# Designing an antibody Fv against a Bacillaceae glutaredoxin

The site on this glutaredoxin family protein from Bacillaceae mixes exposed backbone and nonpolar patches with histidines and arginines. A binder has to cover the greasy surface while supplying partners for the polar groups it buries. All structures and binding outcomes here come from computation, not measurement.

Target sequence: MKKTLTLYGHDGCSFCVKAKGWLKENSIHYTMKDTTDEKNHQEFRQYNSPGVPLLVIKEQETQKEETIIGFTPERYTKALK

Starting Fv: VH: QVQLVQSGAEVKKPGSSVKVSCKASGGSLSNFAVSWVRQAPGQGLEWMGWIDPSFNMTNYAQKFQGRVIITADESSNTAYMELNSLKSEDTAVYYCAKSRPPEEVDGMMIFGTVLDIWGQGTMVTVSS VL: DIVLTQTPLSLPVSLGDQASISCRSSQSLLTSGGIYPVHWYLQKPGQSPKLLIYKVSNRDSGVPDRFSGSGSGTDFTLKISRVEAEDLGVYFCSQQSSTVSLTFGAGTKLELK

A model of the two together, with the target as the first chain:
């Protein structure tokens, strides 16, 4: 199943930096959306998240979305591996 | 210690706008978020929205979306709240309040929501 | 939207009494970090609100230890072990579960009998 990943966050957030590093280290393609950009911030608000990072996993065939709030290696491994 | 000093009381007519200022001292506005909270006479507290200049973020309560504009001018160390299309129900004391820094826990930075320093309030009266 | 329901709305006391104020939320306030973003403010007559307790049970600097907070899930409580005259006013609980969901309870007025 083809999935697209979007990561919402910013470089002032240490867990956002760690999430980006983990995705790069694991050769996982994703779109970074920096929440200090107004357009990205407006998109991010729709998810009603208590904080960053927020990973949105969209299944292309069904358009179904799944969200992962916050980053740990275990959390991302479970969701993406 | 940060202090917040607000502009003076205003009397407005229905349909007009008001812009309340909130000047910070003892700390830079670029380092903390500011919320705006109002209190109608004899009533409770109602959050209107916030601005976090550090992350270039603004958020508004749904009730006020489209009528409120919250801004910050870092050069004057001042935050502003503008409320448009005023009605008599908008008669209230308007407070600015500083948030504490966000926390990093359990894989996330949680947005700071503790309002630890409050301005003195600005009475806005809307009457015909 | 998350609704906070405070009880009672009015709490008449004598000085030296114990006081207990309840704040109930319409849904669980537990964050993924194990933190409840529930705070308590006191507004004395003619004054701005002032922070008392943050994150359920942490007293702000300068707040006397006669104030204590507790709770989890949907139910939170502020207690005052011995009410003093300076404690009179309106107590508000608050929560923020997201960047757009910050709400207050309606308030509890602590007043002399």
């Amino acid at each position: 199943m083809k999935k697209t990943l979007t990561l919402y966050g910013h470089d002032g957030c240490s867990f956002c930096v760690k999430a980006k590093g983990w995705l790069k280290e694991n050769s996982i393609h994703y779109t970074m959306k920096d929440t200090t950009d107004e357009k990205n911030h407006q998109e991010f608000r729709q998810y009603n998240s208590p904080g960053v990072p927020l990973l949105v996993i969209k299944e292309q065939e069904t358009q179904k979305e799944e969200t992962i709030i916050g980053f740990t290696p275990e959390r991302y491994t479970k969701a993406l591996k | 210690q940060v202090q917040l000093v607000q502009s003076g009381a205003e009397v407005k007519k229905p349909g007009s706008s008001v812009k309340v200022s909130c000047k910070a001292s003892g700390g830079s506005l670029s380092n903390f978020a500011v919320s705006w909270v109002r209190q109608a006479p004899g009533q409770g507290l109602e959050w209107m929205g916030w601005i976090d200049p550090s992350f270039n973020m603004t958020n508004y309560a749904q009730k006020f979306q489209g009528r409120v504009i919250i801004t910050a001018d870092e050069s004057s160390n001042t935050a502003y709240m503008e409320l448009n299309s005023l009605k008599s129900e908008d008669t209230a004391v308007y407070y600015c309040a500083k948030s504490r820094p966000p926390e990093e826990v359990d894989g996330m930075m949680i947005f700071g929501t503790v309002l630890d320093i409050w301005g003195q309030g600005t009475m806005v009266t809307v009457s015909s | 939207d998350i609704v906070l329901t405070q009880t009672p709305l009015s709490l008449p006391v004598s000085l030296g009494d114990q006081a207990s104020i309840s704040c109930r939320s319409s849904q669980s306030l537990l964050t993924s970090g194990g933190i409840y973003p529930v705070h308590w403010y006191l507004q004395k007559p003619g004054q701005s609100p002032k922070l008392l307790i943050y994150k359920v049970s942490n007293r702000d600097s300068g707040v006397p230890d006669r104030f204590s907070g507790s709770g989890s899930g949907t139910d939170f409580t502020l207690k005052i072990s011995r009410v003093e005259a300076e404690d009179l006013g309106v107590y508000f609980c608050s929560q923020q579960s997201s960047t757009v969901s910050l709400t207050f309870g309606a308030g509890t007025k602590l007043e002399l009998k």

HC and LC mark the binder's heavy and light chains, and residues without either label belong to the target. Numbering is sequential along each chain. Each round edits the parent, the best design so far.

At the start, CDR-H3 makes most of the contacts, with HC Gly107, HC Met109 and HC Phe111 pairing backbone to backbone with Phe71, Val52 and Pro50, respectively. CDR-H2 rests on His10 and His41, and CDR-L3 on Asn48.

## Round 1: HC phenylalanine 55 to tyrosine, HC phenylalanine 111 to threonine, LC serine 98 to proline

Predicted binding is weaker, and the variant has no reliable placement. In the parent, HC Phe55 meets His10, LC Ser98 meets Asn48, and HC Phe111 covers Phe44, Pro50 and Gly51. Threonine may be too small to replace that last ring.

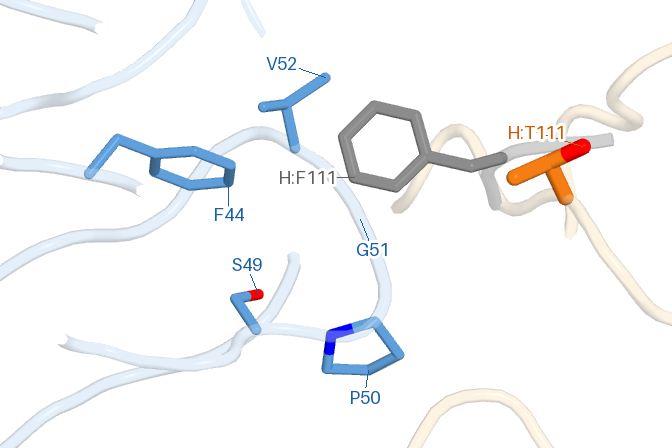
HC phenylalanine 111 to threonine near Phe44, Pro50 and Gly51, with the old side chain gray, the new one orange and target residues blue. Throughout, dashed lines are the polar contacts of just the one model drawn; the description keeps to bonds found in a majority of the models.

## Round 2: HC asparagine 56 to threonine, HC asparagine 59 to tyrosine

The variant scores below the parent. These CDR-H2 asparagines only graze the target, HC Asn56 at Thr36 and HC Asn59 at His41 and Arg45. The new binding mode is uncertain, so contacts cannot explain the loss.

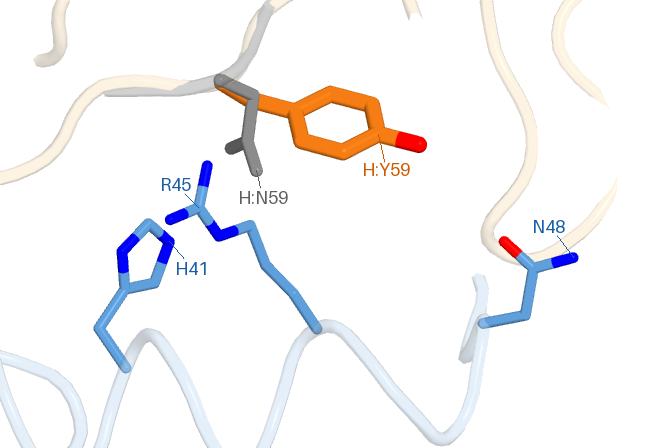
HC asparagine 59 to tyrosine, overlaid on the parent's pose near His41 and Arg45.

## Round 3: HC phenylalanine 55 to tyrosine, HC methionine 109 to leucine, LC serine 97 to tyrosine

Predicted affinity falls. HC Tyr55 adds Gly12 to its His10 contact, HC Leu109 packs against Val52 as well as Cys13, and LC Tyr97 brushes Asn48 and Pro50. These gains leave the drop unexplained.

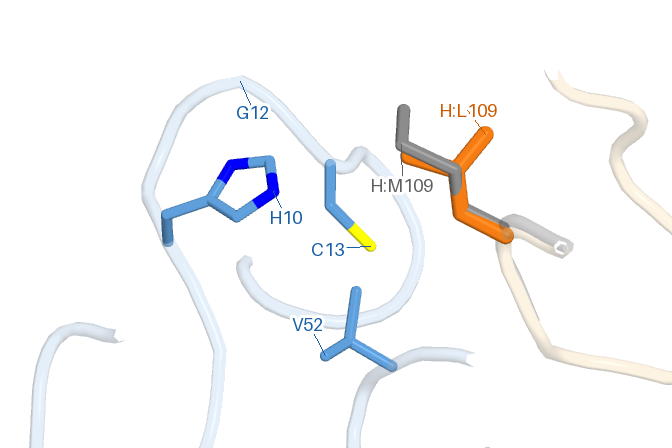
HC methionine 109 to leucine near Cys13 and Val52.

## Round 4: HC valine 105 to alanine, HC glycine 107 to aspartate, LC serine 97 to threonine

This combination is predicted to diminish binding greatly, and no dependable pose emerges. HC Val105 and LC Ser97 have little or no target contact in the parent. HC Gly107 bonds to the Phe71 backbone, a close approach that may leave no room for a side chain.

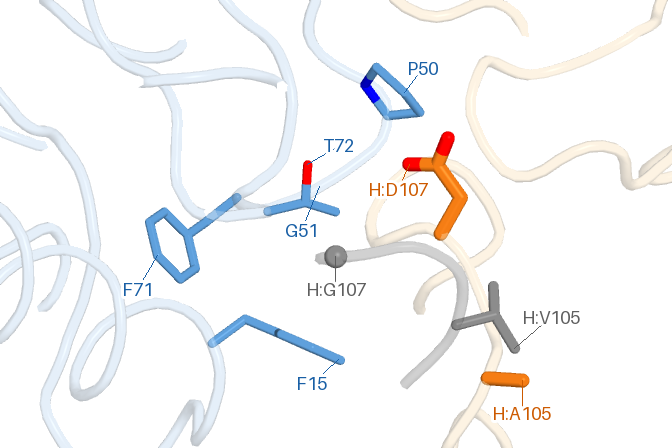
HC glycine 107 to aspartate and HC valine 105 to alanine, overlaid on the parent's pose near Phe15 and Phe71.

## Round 5: HC asparagine 59 to glutamine, HC methionine 108 to arginine, LC serine 98 to isoleucine

The variant is inferior by the score. It docks differently: HC Gln59 lies against Gly51, LC Ile98 loses Asn48, and HC Arg108 leaves Ile69 and Gly70 to skim Asn48. A charge plausibly suits the patch that methionine covered poorly.

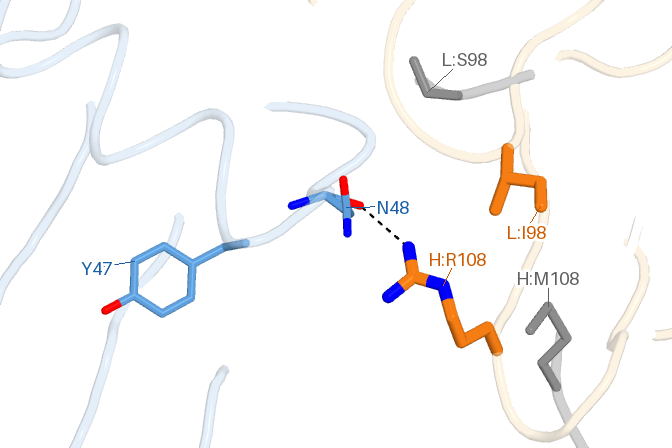
HC methionine 108 to arginine and LC serine 98 to isoleucine near Tyr47 and Asn48, with the parent overlaid on the new pose.

## Round 6: LC serine 97 to glutamine, LC threonine 99 to valine

Predicted binding is stronger, and both edits carry forward. LC Gln97 extends a light touch on Pro50 to Asn48 and Ser49, while LC Val99 stays loosely beside Arg45 and Ser49. Such faint CDR-L3 contacts offer no clear explanation.

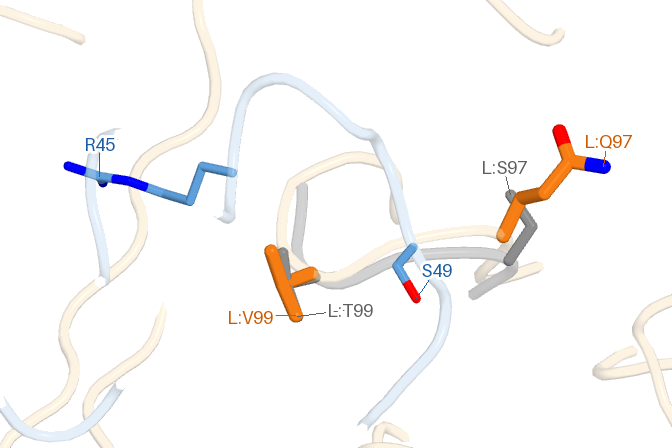
LC threonine 99 to valine and LC serine 97 to glutamine near Arg45 and Ser49.

## Round 7: HC threonine 58 to serine, HC aspartate 106 to methionine, LC serine 98 to asparagine

The result scores below the new parent. HC Met106 keeps the backbone hydrogen bond to Arg75 but gives up the salt bridge, and HC Ser58 loses marginal contact with His41 and Arg45. LC Asn98 gains a hydrogen bond to Asn48. No single cause can be isolated.

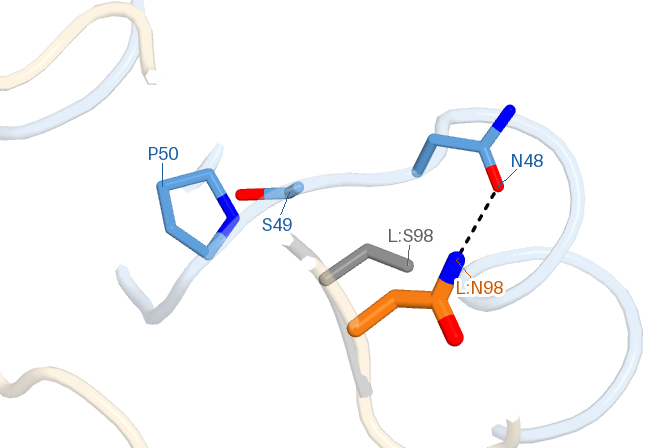
LC serine 98 to asparagine near Asn48, Ser49 and Pro50.

## Round 8: HC methionine 108 to isoleucine, HC methionine 109 to leucine, HC phenylalanine 111 to tyrosine

Predicted affinity rises, and all three edits join the parent. HC Ile108 adds Gly51 to its packing, and HC Leu109 trades His10 for Val52. HC Tyr111 keeps an aromatic ring while gaining a hydrogen bond to His10, and HC Asn56 now bonds to the Thr36 backbone. Less flexible aliphatic side chains and the new hydroxyl may both contribute.

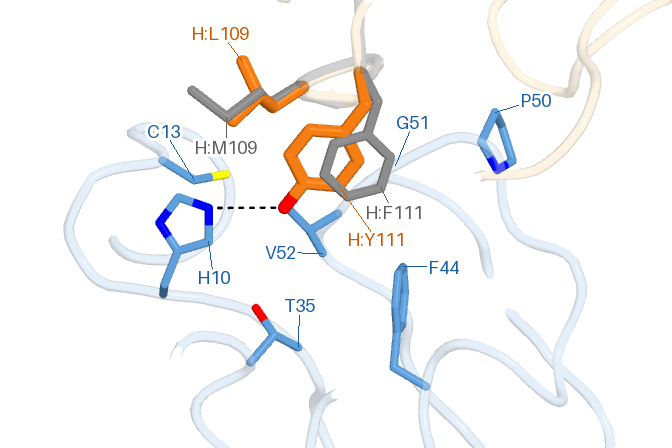
HC methionine 109 to leucine and HC phenylalanine 111 to tyrosine near His10, Cys13 and Val52.

## Round 9: HC glutamate 104 to asparagine, HC glycine 107 to leucine

Predicted binding is much weaker, with no trustworthy placement. In the parent, HC Glu104 hydrogen-bonds to Ser14 and lies against Phe15. Asparagine may fall short of them, and leucine may crowd the backbone pairing with Phe71.

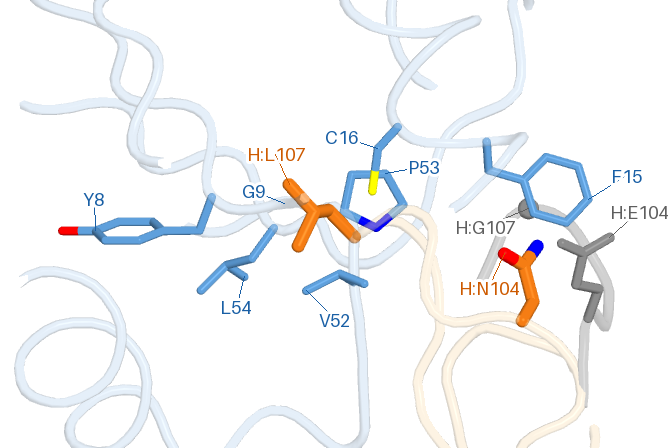
HC glycine 107 to leucine and HC glutamate 104 to asparagine, overlaid on the parent's pose near Phe15 and Val52.

## Round 10: HC phenylalanine 55 to tyrosine, HC aspartate 106 to glycine, LC serine 32 to glutamate

Together these are predicted to boost binding, and all carry forward. HC Tyr55 stays on His10. HC Gly106 retains the backbone bond to Arg75, so the salt bridge appears dispensable here. In CDR-L1, LC Glu32 turns glancing contacts into packing on Ile69 and a backbone hydrogen bond to Arg75. HC Glu104 also gains a bond to the Ser14 backbone, HC Ile108 reaches Pro50, and LC Val99 settles against Arg45.

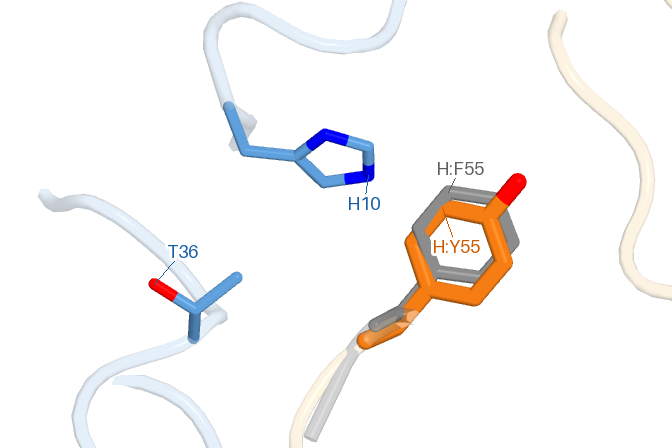
HC phenylalanine 55 to tyrosine near His10 and Thr36.

## Round 11: HC asparagine 59 to serine, HC isoleucine 108 to valine, LC serine 98 to threonine

The variant scores far below the parent. HC Asn59 by now hydrogen-bonds to His41 and Arg45, and serine loses both bonds. HC Val108 misses Pro50, and HC Asn56 loses its Thr36 bond, while LC Thr98 stays on Asn48. The shorter side chains probably lack the reach.

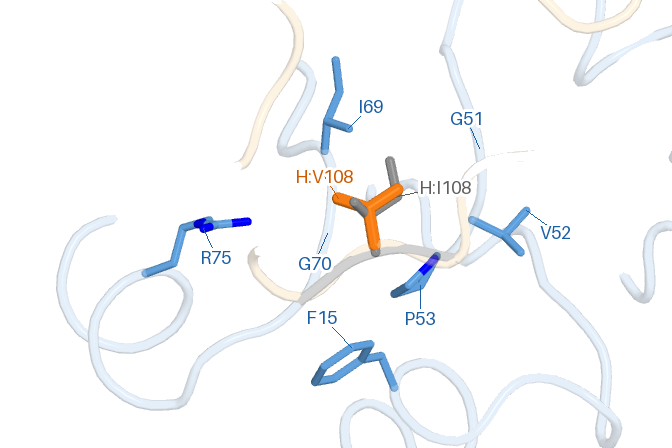
HC isoleucine 108 to valine near Gly51, Ile69 and Gly70.

## Round 12: HC aspartate 52 to leucine, HC arginine 100 to leucine

Predicted affinity falls sharply. Neither position touches the target consistently, before or after, though LC Val99 loses its packing on Arg45. The charged residues may help shape CDR-H2 and CDR-H3, but the contacts do not establish this.

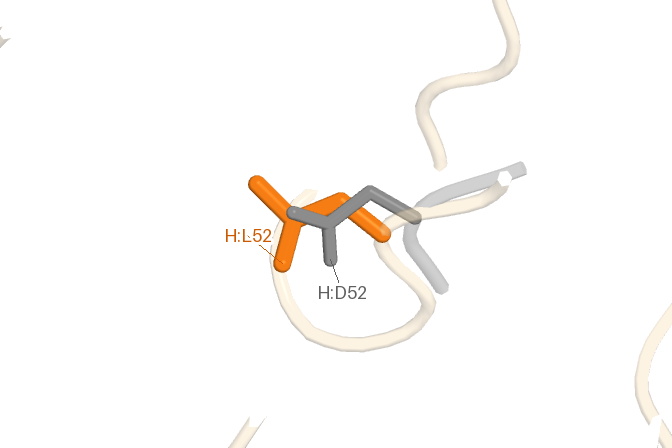
HC aspartate 52 to leucine, with no target residue close enough to draw.

## Round 13: HC tyrosine 55 to threonine, HC isoleucine 108 to tyrosine, HC leucine 109 to isoleucine

This design is far inferior by the score, and its pose is unresolved. It removes the ring that meets His10 and reshapes the side chains covering Ile69, Cys13 and Val52. Extra bulk or altered branching may spoil that fit.

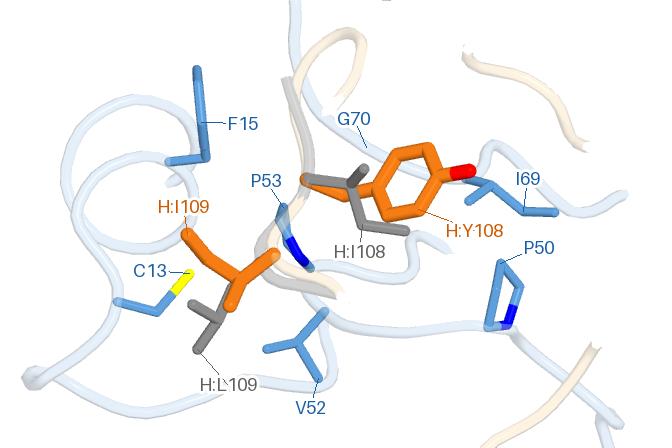
HC isoleucine 108 to tyrosine and HC leucine 109 to isoleucine near Cys13, Val52 and Ile69.

## Round 14: HC glycine 107 to lysine, HC tyrosine 111 to serine, LC serine 98 to glutamate

Predicted binding weakens greatly, without a credible docking position. Serine probably cannot span Gly51 and His10 as HC Tyr111 does, and the other edits put charges where the parent meets Phe71 and Asn48.

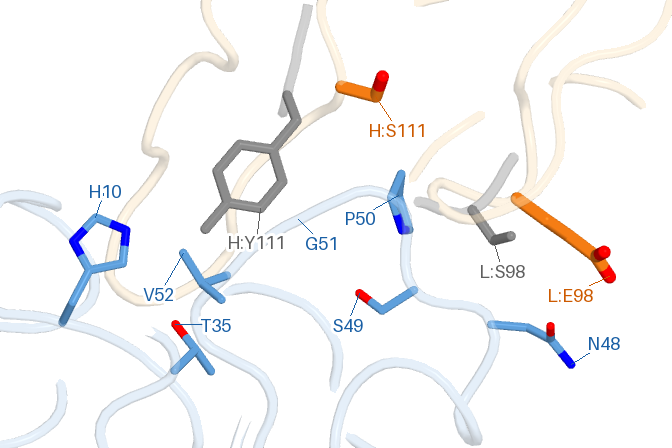
HC tyrosine 111 to serine and LC serine 98 to glutamate, overlaid on the parent's pose near His10, Asn48 and Gly51.

## Round 15: HC tyrosine 55 to tryptophan, HC glycine 107 to leucine, HC isoleucine 108 to leucine

The variant scores well below the parent and cannot be placed with confidence. The edits enlarge the ring by His10 and shift the branching by Ile69. As with every replacement of HC Gly107, crowding is a plausible cause, though that edit is never tested alone.

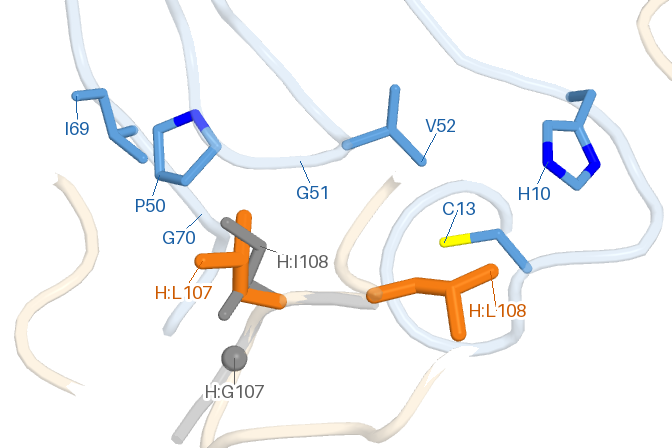
HC isoleucine 108 to leucine and HC glycine 107 to leucine near Gly51, Val52 and Ile69.

## The resulting design

The best design combines the edits of rounds 6, 8 and 10. Its interface is confidently modelled, and its predicted binding is far stronger than the starting Fv's.

Final Fv: VH: QVQLVQSGAEVKKPGSSVKVSCKASGGSLSNFAVSWVRQAPGQGLEWMGWIDPSYNMTNYAQKFQGRVIITADESSNTAYMELNSLKSEDTAVYYCAKSRPPEEVGGILIYGTVLDIWGQGTMVTVSS VL: DIVLTQTPLSLPVSLGDQASISCRSSQSLLTEGGIYPVHWYLQKPGQSPKLLIYKVSNRDSGVPDRFSGSGSGTDFTLKISRVEAEDLGVYFCSQQQSVVSLTFGAGTKLELK

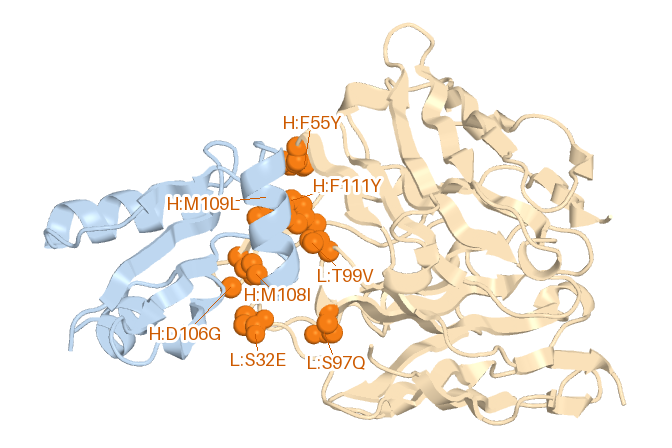
The whole final complex, with the target pale blue, the binder pale orange and side chains that differ from the start as orange spheres.

## What this target wants

The predictions favor a CDR-H3 that pairs with the backbone of Pro50, Val52 and Phe71. It does best with glycine at HC 107, medium aliphatic side chains at HC 108 and 109, and an aromatic at HC 111, where tyrosine also reaches His10.

Around this core, the favored design has HC Glu104 at Ser14, HC Asn56 at Thr36, HC Asn59 at His41 and Arg45, and a ring at HC 55 against His10. LC Glu32 and HC Gly106 engage Arg75 through their backbones, while LC Ser98 and LC Val99 cover Asn48 and Arg45.

The predictions argue against any side chain at HC 107, charge or a large ring at HC 108, small residues at HC 111, and replacing both HC Asp52 and HC Arg100 with leucine. Because edits always come in groups, these single-position preferences remain inferences.